The target is a MerR family transcriptional regulator from Bacillales, possibly just one domain of it. The site is a helical surface with a short loop, and the binder is a nanobody, numbered sequentially along its chain.

Target: MTYHFEIGWCSMRYRLCELPELLEIPRTTIRNWLTIFHEFIPTVHQGKSVFYDQHAVSVLKRIRFLREHLYSHSTIKEILLEEGYETVVITSVI

Starting nanobody: QVQLVESGGGLVQPGRSLRLSCAASGYTSKGLFFAWYRQAPGKQRELVASIHKGKYTNYADSVKGRFTISRDNGKNTVYLQMNSLKPEDTAVYYCNVDESPYWGQGTQVTVSS

Predicted starting complex, target first:
Amino acid sequence: MTYHFEIGWCSMRYRLCELPELLEIPRTTIRNWLTIFHEFIPTVHQGKSVFYDQHAVSVLKRIRFLREHLYSHSTIKEILLEEGYETVVITSVI
Amino acid sequence: QVQLVESGGGLVQPGRSLRLSCAASGYTSKGLFFAWYRQAPGKQRELVASIHKGKYTNYADSVKGRFTISRDNGKNTVYLQMNSLKPEDTAVYYCNVDESPYWGQGTQVTVSS
């Protein structure tokens, strides 16, 4: 877990291995969703490491909720667009 | 706080119809997602139907083709039209809005000869 510190707030970043416990979702399911929904799930690259921020966690939680309510992957993509989730721009940190 | 009031339940014979209503108020979200659930005696609460923005609907397999979820345009009222009712549809029916932790009292549906 990596913190980003600024005056008045703290931003958390997670590695893929931390997401299953945080989200209560099996790692294989998360991997599948990172592939299927890649355009909605931002990544932060630091060297060779990949991190996920609170926006990525929020998207994954929304996907879980919609899957629990029986929505197909294609319908979930439409819903995410309508709810204002942006398609991602890969952010690199050097 | 979210407040949910379910109504329209009753005792009916198999093959008949009922229309349930859910009035939702006090929620802090946009009210984009509504769902109906049911709980039969001795069972866990299960999803029946859901609707997102009045457009995207889903149904449990056991009710597809018999039940229809809908909502009034611009209103916080959601309906469940239940046709061709079967004894296995007997349960207390609950609605919920978005991911609210608050539940109403539900409405009893009993399908019996």

On the target, one helix supplies R62, F65 and H69, the loop supplies L70 and Y71, and the next helical stretch supplies T75, I79 and the acidic E78, E82 and E83. The structures and binding effects below may be plausible, but all are computed, not measured. Each step substitutes nanobody residues in the parent, meaning the best design so far.

## Step 1: H52Y

The predicted effect of H52Y on binding is neutral, so the parent stays. Like histidine, tyrosine at this CDR2 position lies against the target's I79 and E83 and hydrogen-bonds to E83. Either polar ring seems able to do the job.

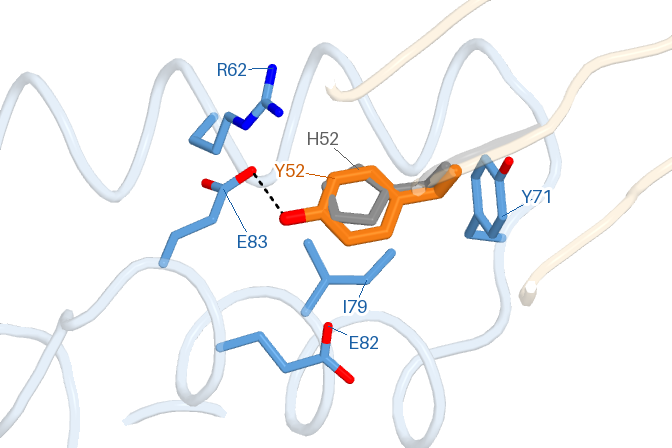
H52Y near target I79, E82 and E83, with the old side chain gray, the new one orange and target residues blue. Dashes in these pictures mark polar contacts in a single prediction; only those that persist from model to model count as bonds in the text.

## Step 2: L32R+F33S+E99L

L32R+F33S+E99L is expected to impair binding severely and is dropped. In the parent, F33 in CDR1 rests on the target's F65, H69 and Y71, E99 in CDR3 pairs with R62, and L32 only grazes E83. The variant has no reliable docking, so losing the ring and the salt bridge is only a possible explanation.

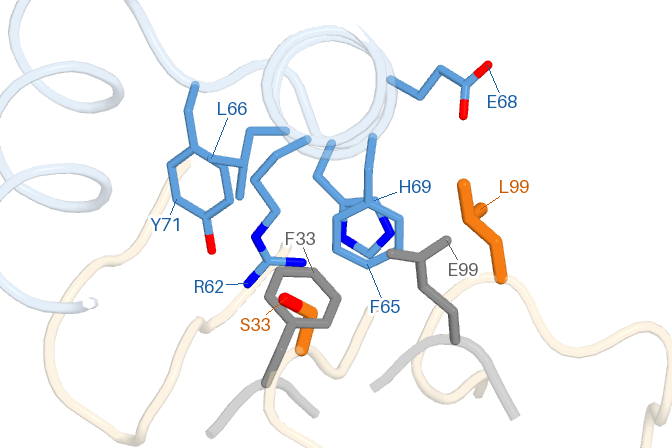
F33S and E99L near target R62, F65, H69 and Y71.

## Step 3: F33S+T57V+N58F

Scoring F33S+T57V+N58F predicts much poorer binding, and the parent stays. Again the complex cannot be modelled with confidence. Serine is probably too small to cover the aromatic patch, but phenylalanine also removes the side chain of N58, which hydrogen-bonds to the target's L70 backbone. T57 hardly reaches the target.

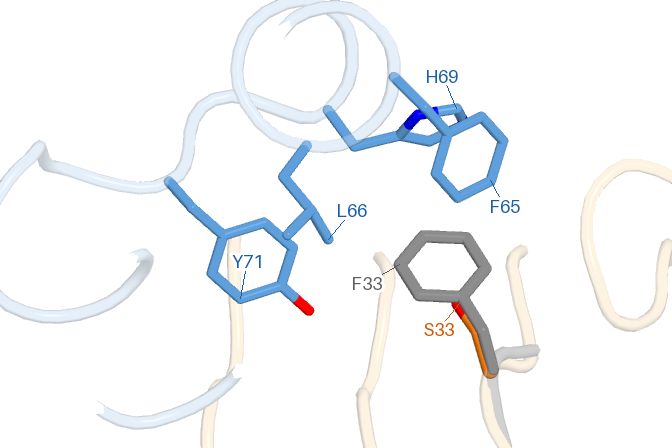
F33S laid onto the parent's pose, with target F65, H69 and Y71.

## Step 4: F33S+Y59N+E99I

The F33S+Y59N+E99I variant is predicted to bind less avidly than the parent and is set aside. Its placement is uncertain too. Y59 only brushes the target's L70, whereas E99I gives up the charge facing R62. F33S is the common suspect in these losses, though it is never tested alone.

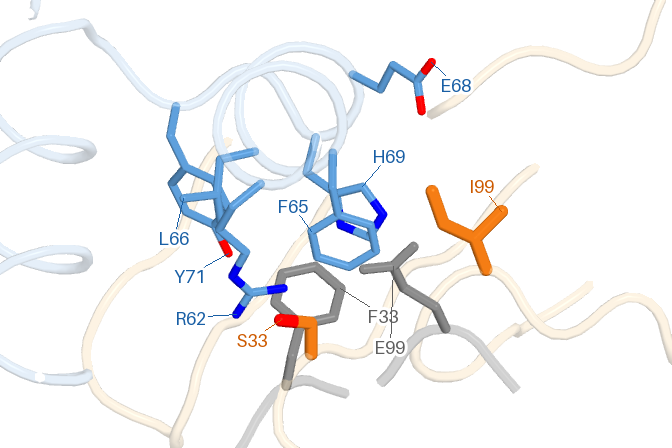
F33S and E99I near target R62, F65, H69 and Y71.

## Step 5: F33L

Introducing F33L raises predicted affinity sharply, making this the new parent. Leucine touches the same target rings as phenylalanine: F65, H69 and Y71. Around it, the binder's S50 now meets H69, Y56 packs against Y71 but leaves E82, and D98 pairs with R62. A smaller, flexible hydrophobe may let the neighbors settle closer.

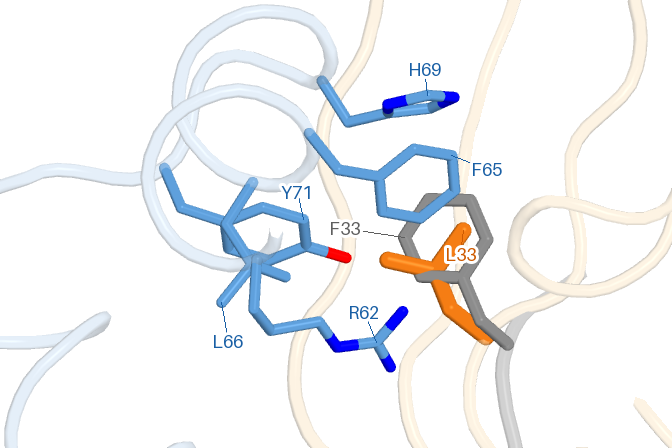
F33L with target F65, H69 and Y71.

## Step 6: K55G+D98E+E99F

What K55G+D98E+E99F does, basically, is reduce modelled binding a great deal, so it is discarded. Glycine loses K55's salt bridge to the target's E82, and the binder's Y56 loses its hydrogen bond to E78. E98 keeps the R62 bridge and reaches F65, but F99 leaves F65 and merely skims R62. The cost cannot be assigned to one substitution.

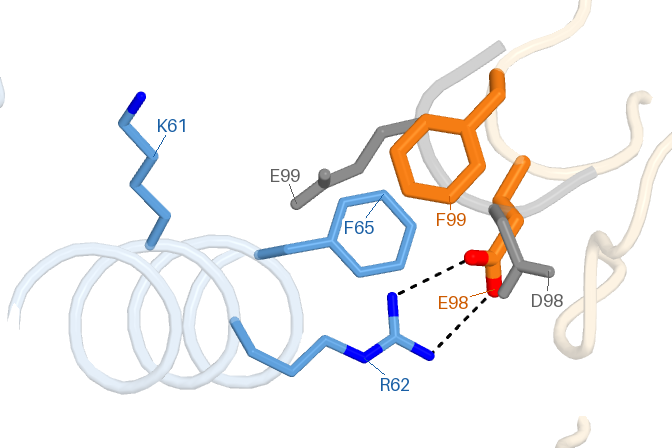
D98E and E99F near target K61, R62 and F65.

## Step 7: K53R+G54S+N58A

The predicted effect of K53R+G54S+N58A is favorable, and all three carry forward. R53 has no lasting contact here, S54 gains one with the target's E82, and A58 stays against L70 and Y71 without asparagine's hydrogen bond.

The binder's S50, I51 and H52 gain backbone hydrogen bonds with Y71, suggesting that CDR2 sits more snugly on the target loop. That apparently outweighs losing the K55–E82, Y56–E78 and D98–R62 interactions.

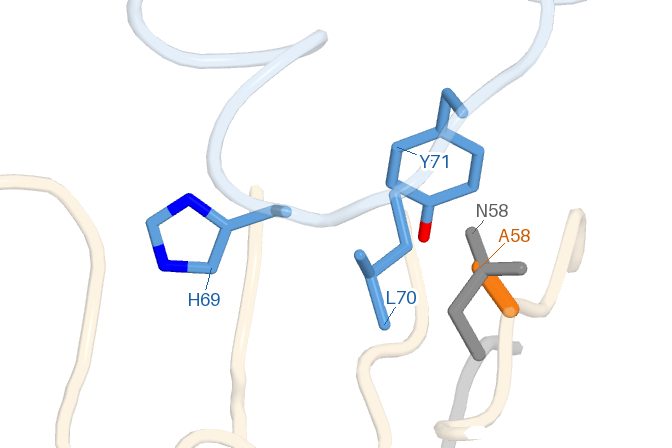
N58A with target H69, L70 and Y71.

## Step 8: D98E

D98E is expected to make no difference to binding and is not kept at this point. Aspartate only grazes the target's F65, while the longer glutamate packs against it and bridges to R62. The extra contacts bring no clear gain, perhaps because pairing charges also costs them their hydration.

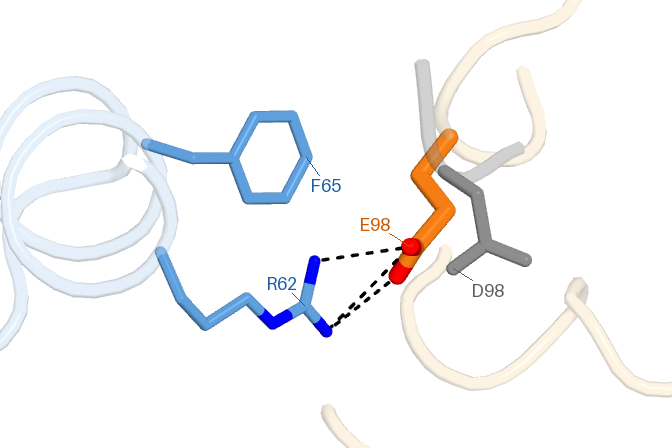
D98E with target R62 and F65.

## Step 9: L32K

Scoring L32K predicts unchanged binding, so the parent stays. Lysine lies against the target's E83 just as leucine does, without forming the salt bridge its charge might allow. The binder's D98 regains its bridge to R62, to no evident benefit.

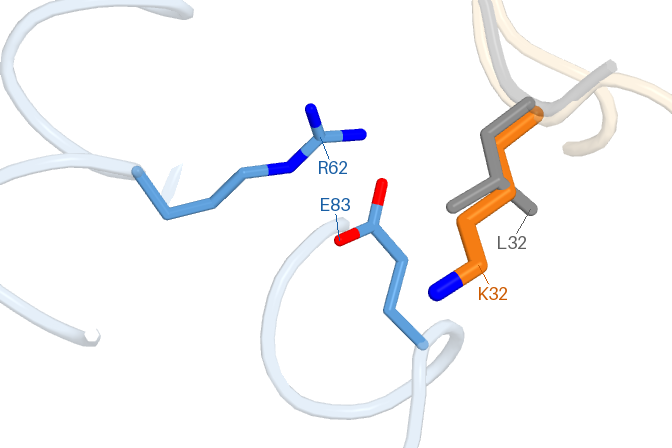
L32K near target R62 and E83.

## Step 10: L32K+Y56L+D98E

The L32K+Y56L+D98E variant is predicted to bind more avidly than the parent, and replaces it. L56 keeps the backbone hydrogen bond with the target's Y71 and the packing on T75 and E78, but no longer reaches I79. K32 still rests on E83, and E98 pairs with R62 despite approaching the like-charged E83.

The other two substitutions are each neutral alone, which points to Y56L or to the combination. The contacts do not explain the gain.

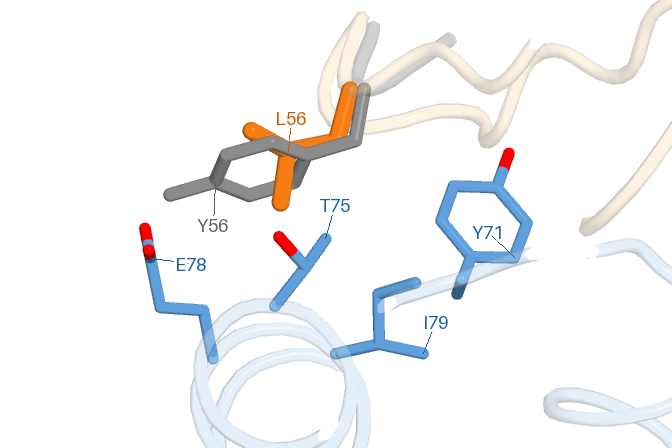
Y56L with target Y71, T75, E78 and I79.

## Step 11: L33I+S54M+T57I

Introducing L33I+S54M+T57I lowers predicted affinity, and none of it is kept. Isoleucine at 33 holds the target's F65 but loses H69 and Y71. M54 meets E82 as serine does, and position 57 remains marginal. Isoleucine's branching near the backbone plausibly spoils the fit, although it is not tested alone.

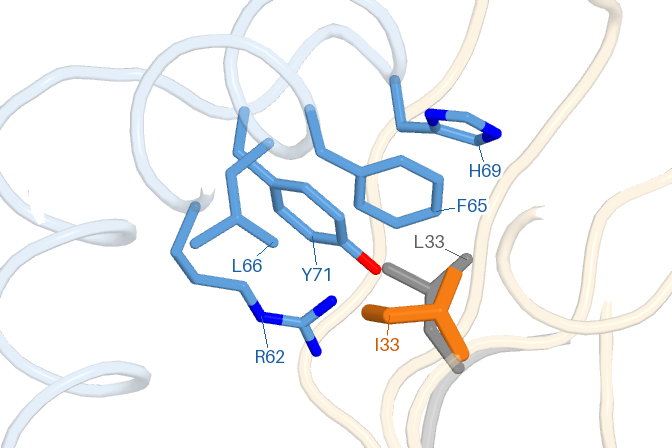
L33I with target F65, H69 and Y71.

## Step 12: T57L+Y59S+E98Q

What T57L+Y59S+E98Q does is cut modelled binding heavily, so the parent stays. No dependable docking emerges. Glutamine cannot form E98's salt bridge to the target's R62, yet the step 7 design manages without that bridge. T57 and Y59 have little contact with the target and might instead support CDR2's shape.

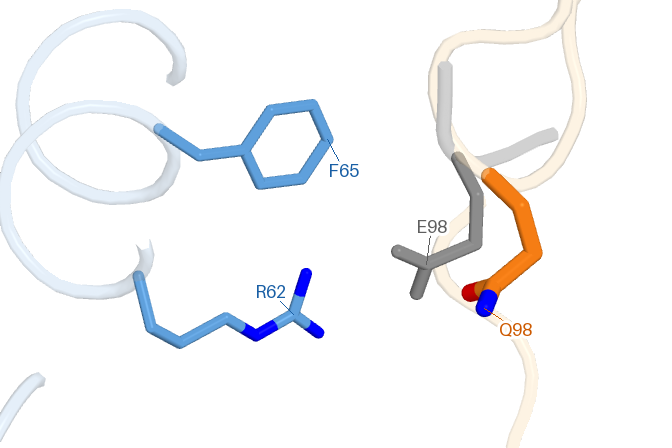
E98Q laid onto the parent's pose, with target R62 and F65.

## Step 13: L33W+H52R+E98M

The predicted effect of L33W+H52R+E98M is strongly detrimental, and it is dropped. With the binding mode unresolved, the reasons are guesses. Tryptophan may crowd the target's aromatic patch, arginine replaces a ring nestled against I79, E82 and E83, and methionine removes the charge facing R62.

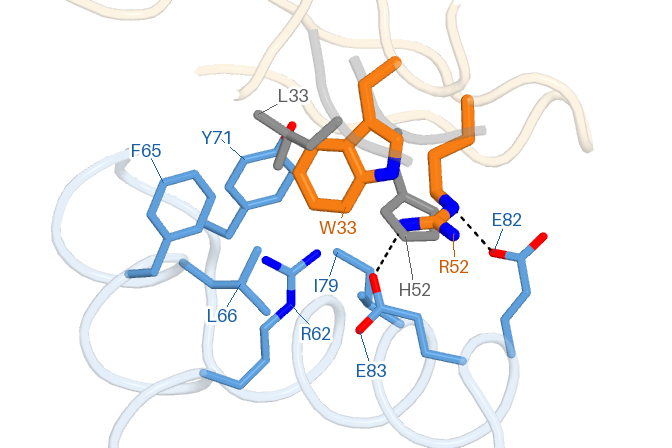
H52R and L33W near target F65, Y71, I79 and E83.

## Step 14: R53S+A58W+E99S

R53S+A58W+E99S is expected to impair binding greatly and is not kept. In this parent R53 forms a salt bridge with the target's E82, which serine loses, and S99 barely reaches F65. W58 hydrogen-bonds to the L70 backbone, but the binder's S50 and I51 lose their bonds to H69 and Y71, respectively. The bulky ring may be displacing CDR2.

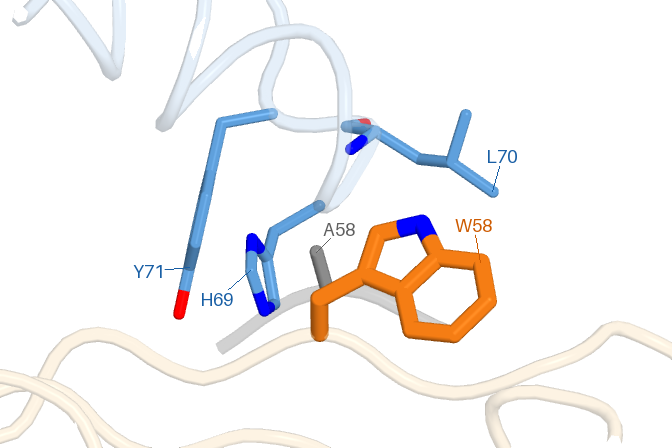
A58W with target H69, L70 and Y71.

## Step 15: L33F+S50I+R53G

Scoring L33F+S50I+R53G predicts far poorer binding, so the parent stays. The restored phenylalanine reaches the target's L66 and I79 but leaves H69. I50 trades serine's hydrogen bond to the H69 backbone for packing, and the binder's Y37 and I51 lose hydrogen bonds too. G53 and S54 both come off E82. Added hydrophobic contact seems poor compensation for these losses.

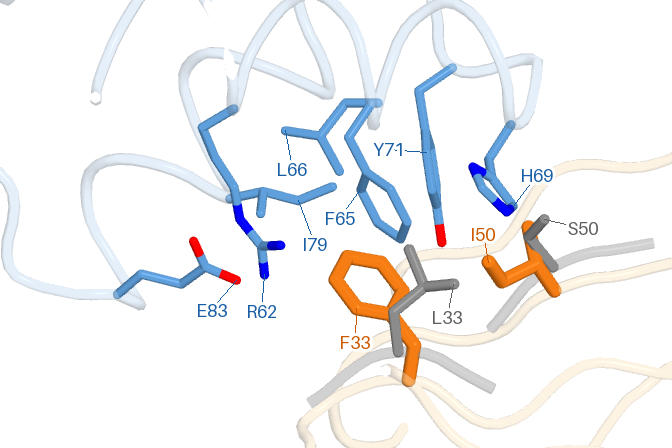
L33F and S50I near target F65, L66, H69, Y71 and I79.

## Step 16: S54H

The S54H variant is predicted to bind less avidly than the parent and is set aside. Serine sits against the target's E82, whereas histidine makes no lasting contact. The binder's L56 picks up I79, but apparently this does not make up for it.

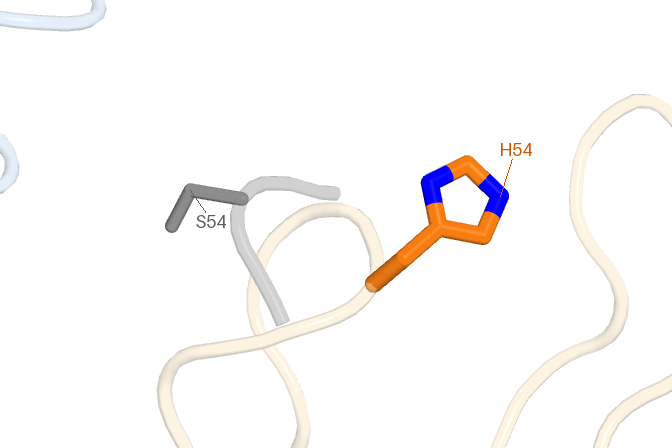
S54H with the old binder laid onto the new pose, and no target residue close enough to be drawn.

## The resulting design

The best design comes from step 10 and carries L32K+F33L+K53R+G54S+Y56L+N58A+D98E. It has a confidently modelled interface and is predicted to bind far better than the starting nanobody.

Final sequence: QVQLVESGGGLVQPGRSLRLSCAASGYTSKGKLFAWYRQAPGKQRELVASIHRSKLTAYADSVKGRFTISRDNGKNTVYLQMNSLKPEDTAVYYCNVEESPYWGQGTQVTVSS

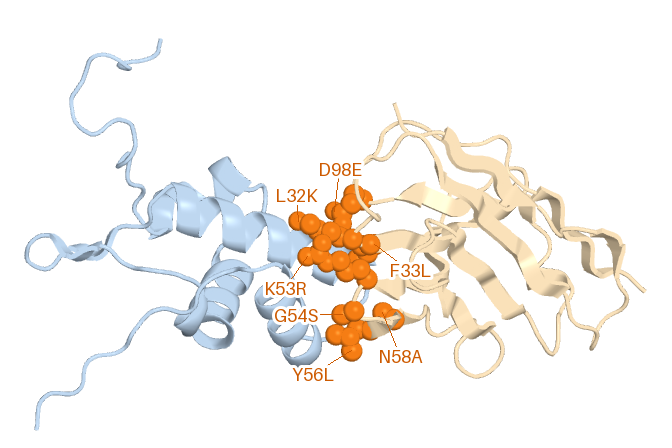
The final complex, with the target pale blue, the binder pale orange and the changed side chains as orange spheres.

Above all, the predictions favor leucine at binder position 33, against the target's F65, H69 and Y71. It beats phenylalanine directly, and variants with serine, isoleucine or tryptophan there all lose, though with other substitutions present.

They also favor a close fit to the target loop. Framework Y37 and a small, polar S50 hydrogen-bond to H69, L47 covers H69 and L70, and positions 51, 52 and 56 make backbone hydrogen bonds with Y71. Leucine at 56 and alanine at 58 suit this arrangement, while aromatics at 58 appear only in losing variants.

Facing the target's acidic stretch, the models prefer a polar ring at 52, serine over histidine at 54, and, less certainly, arginine at 53. Acidic residues at 98 and 99, near R62 and F65, look worth keeping, although gaining a salt bridge does not by itself improve predicted binding. Avoid trading the hydrogen bonds around the target loop for extra bulk.